Biochemist: The site on this ANR family transcriptional regulator is helical and mixes aromatic and aliphatic side chains with charged ones. How does a nanobody cover the greasy parts while satisfying their polar neighbours?

The target is: MKLPFKTNSELAAKEERKKNYQSAYVLWKKASKLTGKEINKHWCISRAEWCQKMHQEEVKLKTRKIYVPH

The starting nanobody is: EVQLLESGGGEVQPGGSLRLSCAASGFTVSERAMSWYRQAPGKQREWVSTIFPSGSTYYAESVKGRFTISRDNAKNTLYLQMSSLRAEDTAVYYCAAIRLRPGLPYPSLYWGQGTLVTVKP

Co-folded model of the target and the binder:
């Protein structure tokens, strides 16, 4: 049986490599709650913060190029 | 090349204070999560404290209220201010930096060589 932490961290990393930053963020946050090891938790939190930053930059660039009412 | 150099270790009496430094090169200390770990003789290396790029700080339960992690971005240096030291705080203290390479599913850290803190009875 594969551990829930490993499953979620591997999927988060895969989404990050695809530049699917919002999806990766959600998966990193989920993974951070599925481990009792502080090194793993802090890794996931760091990656989540990175993905959030990249998503915000991505949204910022799209807003500059194309006006899209929300 | 990432390098981490710890300093500030030494002998101190119980209840005393000590400030550890970690000079970083090859990256900016504010761009990534930075941590302190320690390893007492015969024990596994244990996490002590982490500071994130946001400035958020976290501490192991055994050091809360006694240790403070901080950084000085101008000097590119990480600190650990230790107070109310106890015999059980005796260990080699290591500075660690998270590797920022995207797409890694598991922790990858850079480590310093450590600085010894001895709390004498």
């Amino acid at each position: 049986m594969k551990l829930p932490f490993k499953t979620n961290s591997e999927l988060a990393a895969k989404e990050e490599r695809k530049k699917n930053y919002q999806s990766a963020y959600v998966l990193w946050k989920k993974a951070s709650k599925l481990t009792g090891k502080e090194i793993n938790k802090h890794w996931c939190i760091s990656r989540a913060e990175w993905c959030q930053k990249m998503h915000q930059e991505e949204v910022k660039l799209k807003t500059r190029k194309i006006y899209v009412p929300h | 090349e990432v390098q981490l150099l710890e300093s500030g270790g030494g002998e101190v009496q119980p209840g005393g204070s000590l400030r550890l430094s970690c000079a970083a090169s090859g990256f900016t200390v504010s761009e990534r999560a930075m941590s302190w770990y320690r390893q007492a003789p015969g024990k596994q290396r244990e996490w002590v404290s982490t500071i994130f790029p946001s400035g958020s700080t976290y501490y192991a339960e055994s050091v809360k209220g006694r240790f403070t992690i901080s950084r000085d971005n101008a000097k590119n240096t990480l600190y650990l201010q230790m107070s109310s030291l106890r015999a059980e705080d005796t260990a080699v203290y290591y500075c660690a930096a998270i590797r920022l390479r995207p797409g890694l599913p598991y922790p990858s850290l850079y480590w310093g060589q450590g600085t010894l803190v001895t709390v004498k009875p």

Structural biologist: We can compare variants with the best design so far, the reference. All structures and binding effects here are computed and would need testing at the bench. Numbering runs sequentially along each chain, without an antibody scheme.

Biochemist: What does R99M do in the binder's CDR3?

Structural biologist: It is predicted to bind far more weakly. The arginine only grazes target W43 and R47, yet methionine leaves no reliable model of the complex. Those slight contacts don't explain the loss.

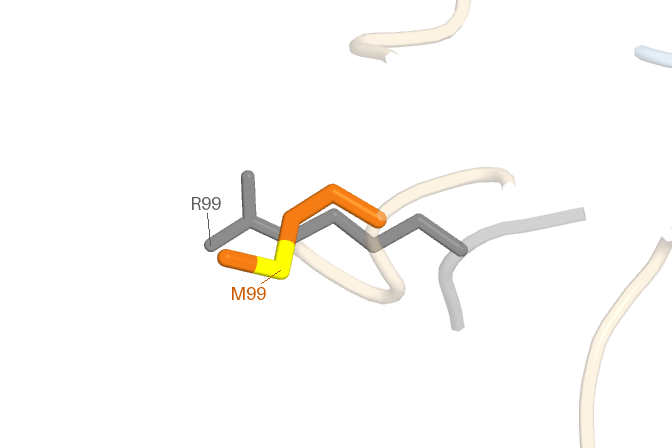
The R99M site, with the old side chain gray and the new one orange; target residues, blue in close-ups, are too distant to appear here. Throughout, dashed lines are the polar contacts of just the one model drawn; the description keeps to bonds found in a majority of the models.

Biochemist: And F52L, in CDR2?

Structural biologist: Predicted binding is tighter, and this becomes the reference. Phenylalanine lies against target H42, I45 and S46, whereas leucine meets S46 and E49. Binder T50 loses its hydrogen bond to target H42, but binder S54 gains one to E49, and binder Y58 and I98 add packing. The smaller side chain may let its neighbours settle closer.

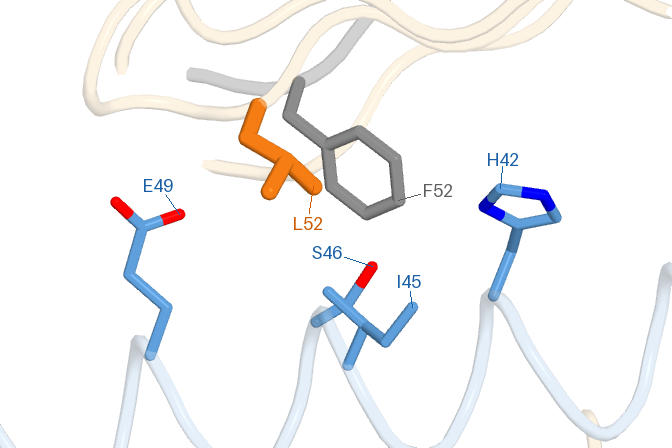
F52L with target H42, I45, S46 and E49.

Biochemist: How does P107W fare in CDR3?

Structural biologist: It is predicted to bind much more weakly. Proline nestles against target I39, N40 and W43, and with tryptophan the binder cannot be placed reliably. The site may need proline's particular shape.

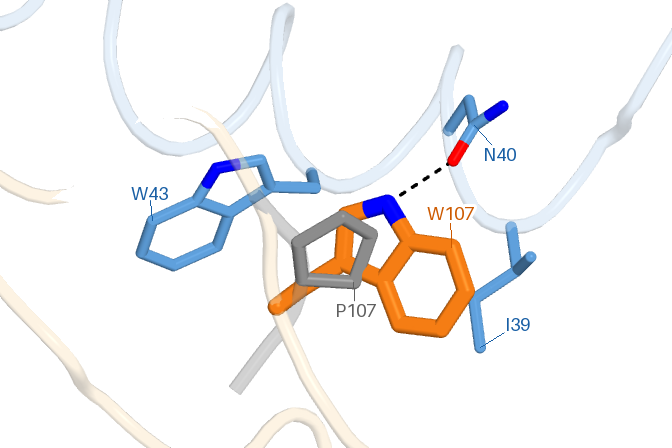
P107W with target I39, N40 and W43.

Biochemist: What about L104A, in the same loop?

Structural biologist: Weaker binding is predicted. Alanine keeps the backbone hydrogen bond to target W43 but loses leucine's packing against it, presumably because a methyl group is too short.

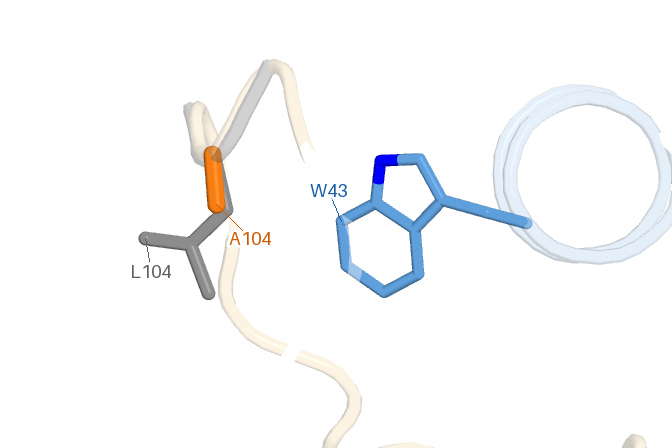
L104A beside target W43.

Biochemist: And the neighbouring mutation P105R?

Structural biologist: That variant is expected to bind far more weakly. Proline touches target E10 and A13, and its backbone hydrogen-bonds to S9. Arginine yields no trustworthy arrangement, suggesting that a compact ring suits this helix surface better than a long, charged chain.

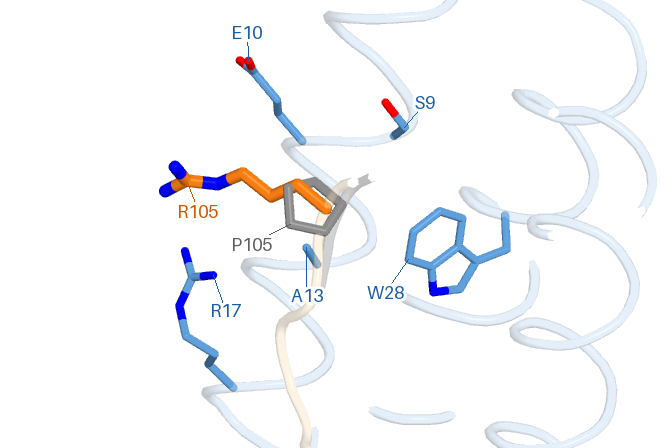
P105R with target S9, E10, A13, R17 and W28.

Biochemist: What happens with P107A?

Structural biologist: Computed binding is much weaker, with no dependable structure. Alanine is small, so crowding alone is an unlikely explanation at this position. Proline probably both restrains the loop and fills the space beside target I39, N40 and W43.

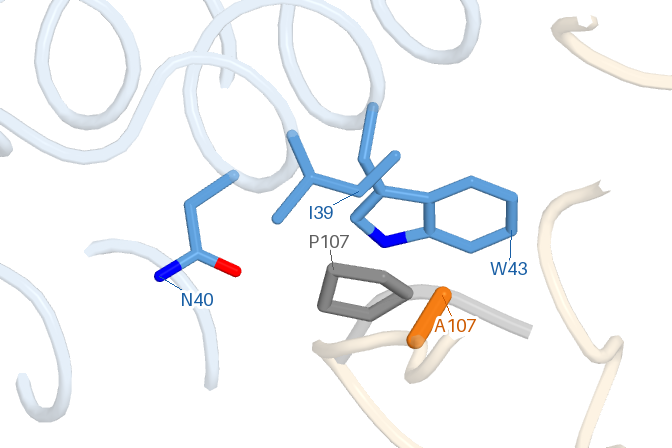
P107A with target I39, N40 and W43.

Biochemist: How about G103K, also in CDR3?

Structural biologist: It is predicted to bind far more weakly. Glycine's backbone hydrogen-bonds to target E16 and R17, while the lysine variant has no convincing placement. Those bonds may require a turn that glycine adopts most easily.

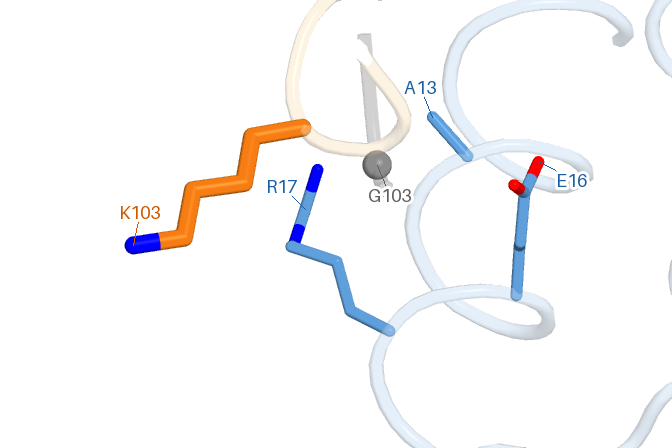
G103K with target A13, E16 and R17.

Biochemist: What does the L104R trial show?

Structural biologist: Binding weakens in the prediction. The backbone bond to target W43 survives, but the packing there goes, as do binder L52's contacts with target S46 and E49. A charged side chain seems a poor substitute for leucine against this ring.

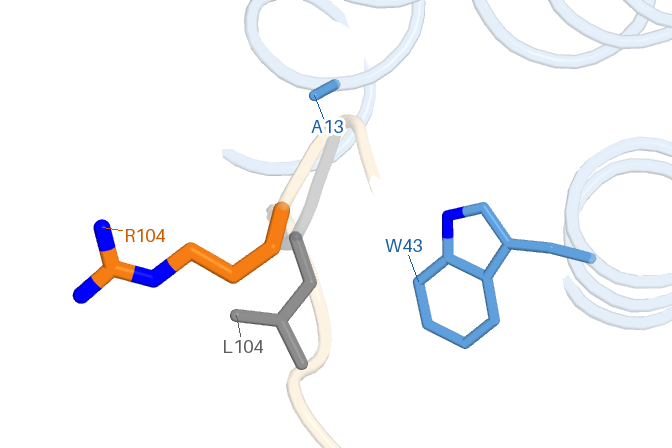
L104R with target A13 and W43.

Biochemist: And P107F?

Structural biologist: The variant is modelled as binding much more weakly. No credible complex replaces proline's fit against target I39, N40 and W43, so hydrophobicity alone appears insufficient.

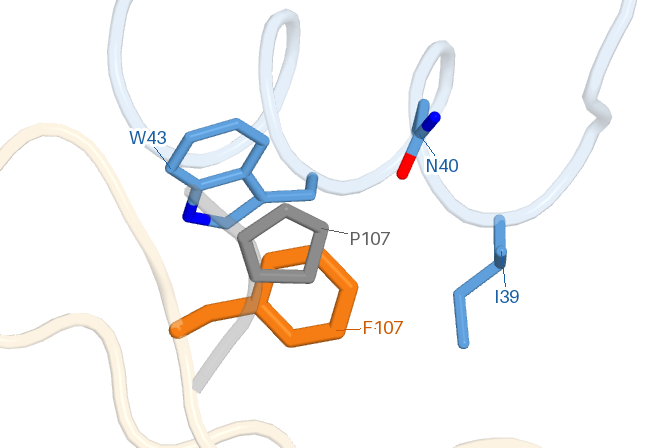
P107F with target I39, N40 and W43.

Biochemist: Back in CDR2, what does P53S do?

Structural biologist: It is predicted to bind more tightly and joins F52L in the reference. Proline hardly reaches target E49, whereas serine hydrogen-bonds to it through both backbone and side chain. Serine supplies an amide hydrogen and a hydroxyl, both suited to a carboxylate, which plausibly outweighs binder L52 losing contact with target S46.

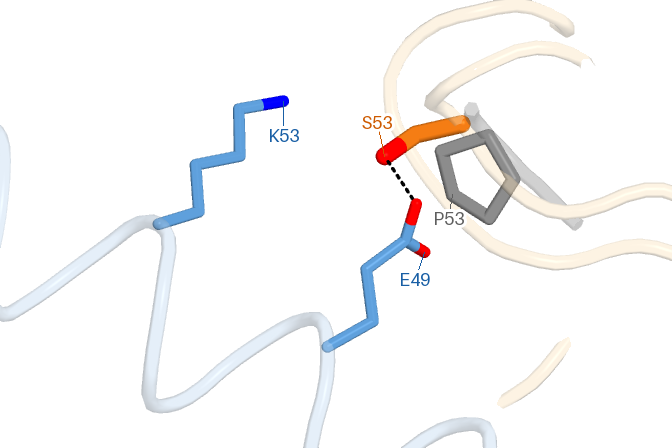
P53S with target E49 and K53.

Biochemist: How does L104W compare with that reference?

Structural biologist: It is expected to bind more weakly. Tryptophan still lies against target W43 and makes a backbone hydrogen bond to it, so the local contacts don't explain the result. Elsewhere, despite some gains, binder A33, Y37 and L52 lose contact with target S46, I39 and I45, respectively. The larger ring may shift the binder.

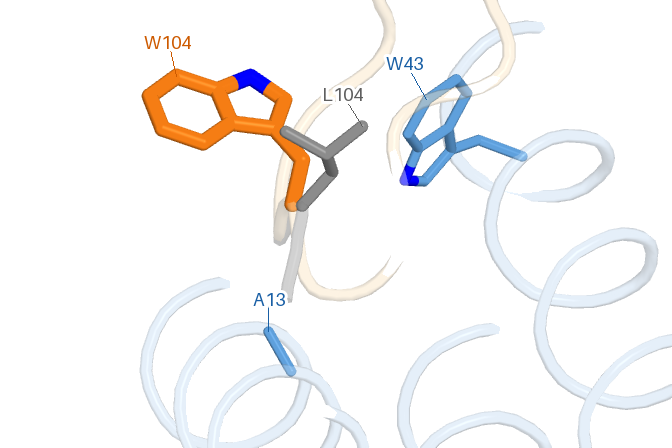
L104W with target A13 and W43.

Biochemist: What about P102L in CDR3?

Structural biologist: Far weaker binding is predicted. Proline rests on target W50, while leucine only brushes E16 and R47. Binder R101 and G103 lose backbone bonds to target R47 and E16, respectively, suggesting that proline organizes this stretch.

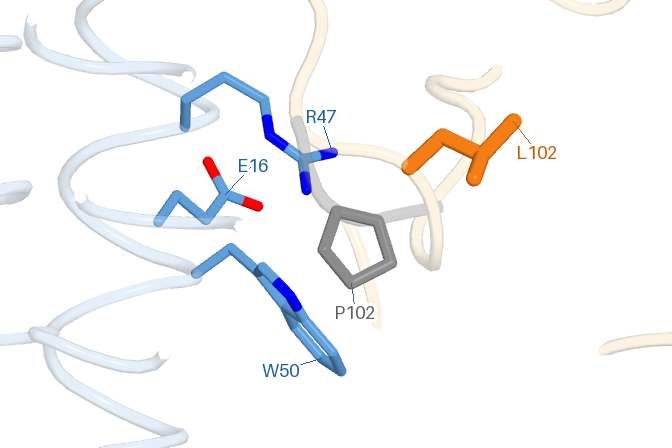
P102L with target E16, R47 and W50.

Biochemist: And P107F, now with P53S present?

Structural biologist: Again it is predicted to bind much more weakly. Proline's contacts with target I39, N40 and W43 give way to an uncertain placement, just as without the serine.

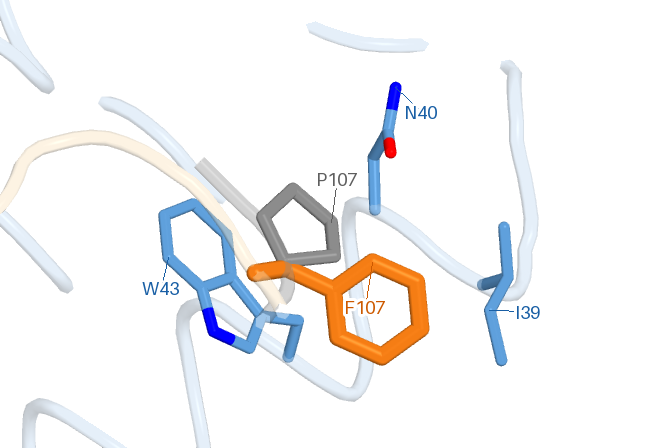
P107F beside target I39, N40 and W43.

Biochemist: What comes of Y58K in CDR2?

Structural biologist: Modelled binding is tighter, so the reference takes on this mutation too. Tyrosine touches target H42 and I45; lysine keeps only I45, probably through its hydrocarbon stem. Binder L109 also gains contact with target I39. No salt bridge appears, and the contacts explain the improvement only partly.

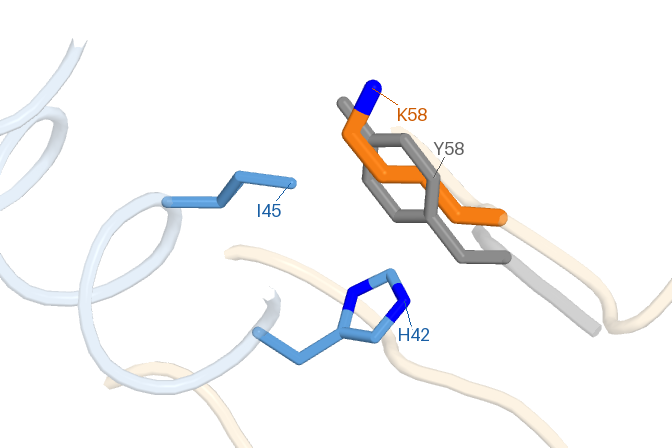
Y58K with target H42 and I45.

Biochemist: And L52K, in that same loop?

Structural biologist: It is predicted to bind far more weakly. Leucine sits against target E49, and although lysine offers the opposite charge to that glutamate, no reliable complex emerges. Given the phenylalanine result, a medium-sized nonpolar side chain seems preferred.

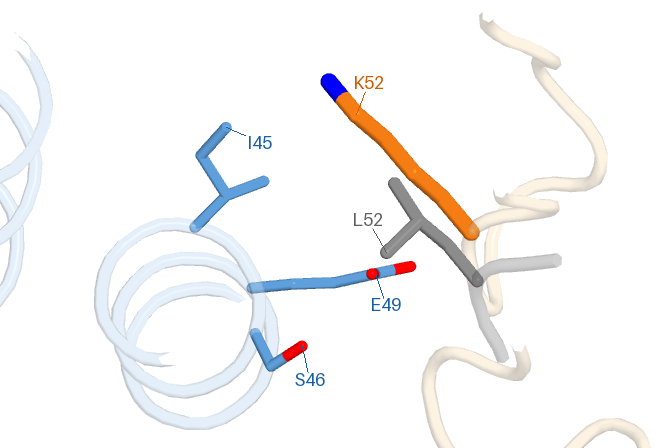
L52K with target I45, S46 and E49.

Biochemist: How does P102W do?

Structural biologist: The prediction is much weaker binding. Tryptophan contacts target R17 instead of W50. Binder G103 loses its bond to target E16, and binder L104 loses both its bond and its packing with target W43, which again suggests a distorted loop.

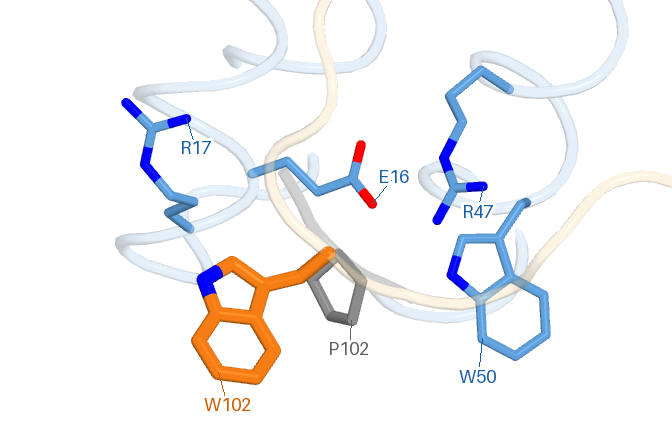
P102W with target E16, R17, R47 and W50.

Biochemist: What about L100Y, nearby in CDR3?

Structural biologist: It is computed to bind far more weakly. Leucine covers target W50, but tyrosine moves to W43 and S46. Binder E31 loses its backbone bond to target K53, and binder A33 and Y37 lose packing, so accommodating the ring may displace other parts of the interface.

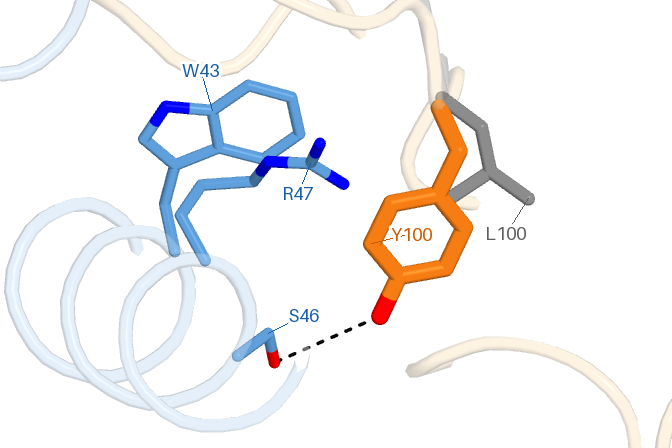
L100Y, with the old binder laid onto the new pose, beside target W43, S46 and R47.

Biochemist: And P102S?

Structural biologist: Much weaker binding is expected. Serine gives up the contact with target W50 and only skims R47, while binder R101 and G103 lose backbone bonds to target R47 and E16. Small, aliphatic and aromatic replacements all fare poorly, which points to proline's ring geometry.

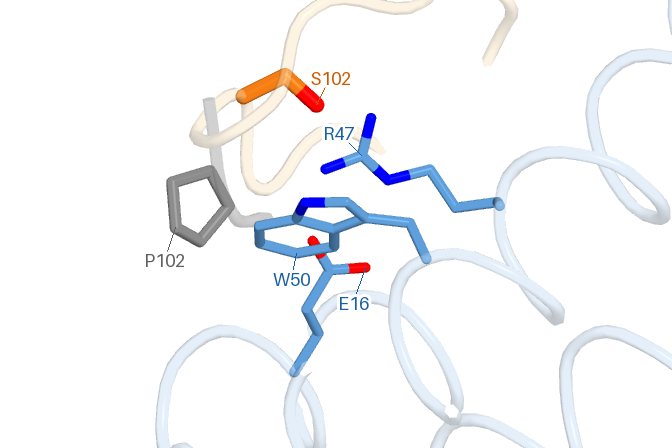
P102S with target E16, R47 and W50.

Biochemist: Which design is best overall?

Structural biologist: The one carrying F52L, P53S and Y58K. It has a confidently modelled interface and is predicted to bind far more tightly than the start.

Its sequence is: EVQLLESGGGEVQPGGSLRLSCAASGFTVSERAMSWYRQAPGKQREWVSTILSSGSTKYAESVKGRFTISRDNAKNTLYLQMSSLRAEDTAVYYCAAIRLRPGLPYPSLYWGQGTLVTVKP

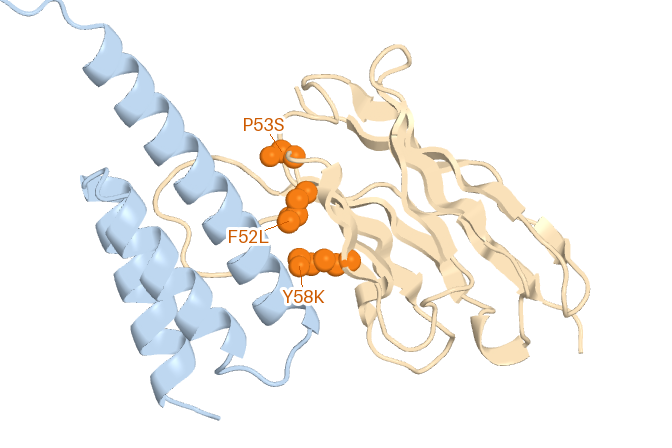
The whole final complex, with the target pale blue, the binder pale orange and the side chains that differ from the start as orange spheres.

Biochemist: So what does this target want from a binder?

Structural biologist: The predictions favor a precisely shaped CDR3 around the target's tryptophans, with binder L100 and P102 against W50, and binder L104 and P107 against W43. Binder G103 and P105 provide backbone bonds to the target helix bearing S9, E16 and R17. Binder R99 is worth keeping, though its side chain's role is unclear. Binder Y106 and the framework residues Y37, W47 and W111 also make contact, but no trial tests them.

In CDR2, the predictions favor leucine at 52, a small hydrogen-bond donor at 53 facing target E49, and lysine over tyrosine at 58. They disfavor replacing the CDR3 prolines or glycine, putting large aromatics at binder positions 100 or 104, shortening or charging 104, and placing a positive charge at 52, 103 or 105 merely because a target glutamate is near.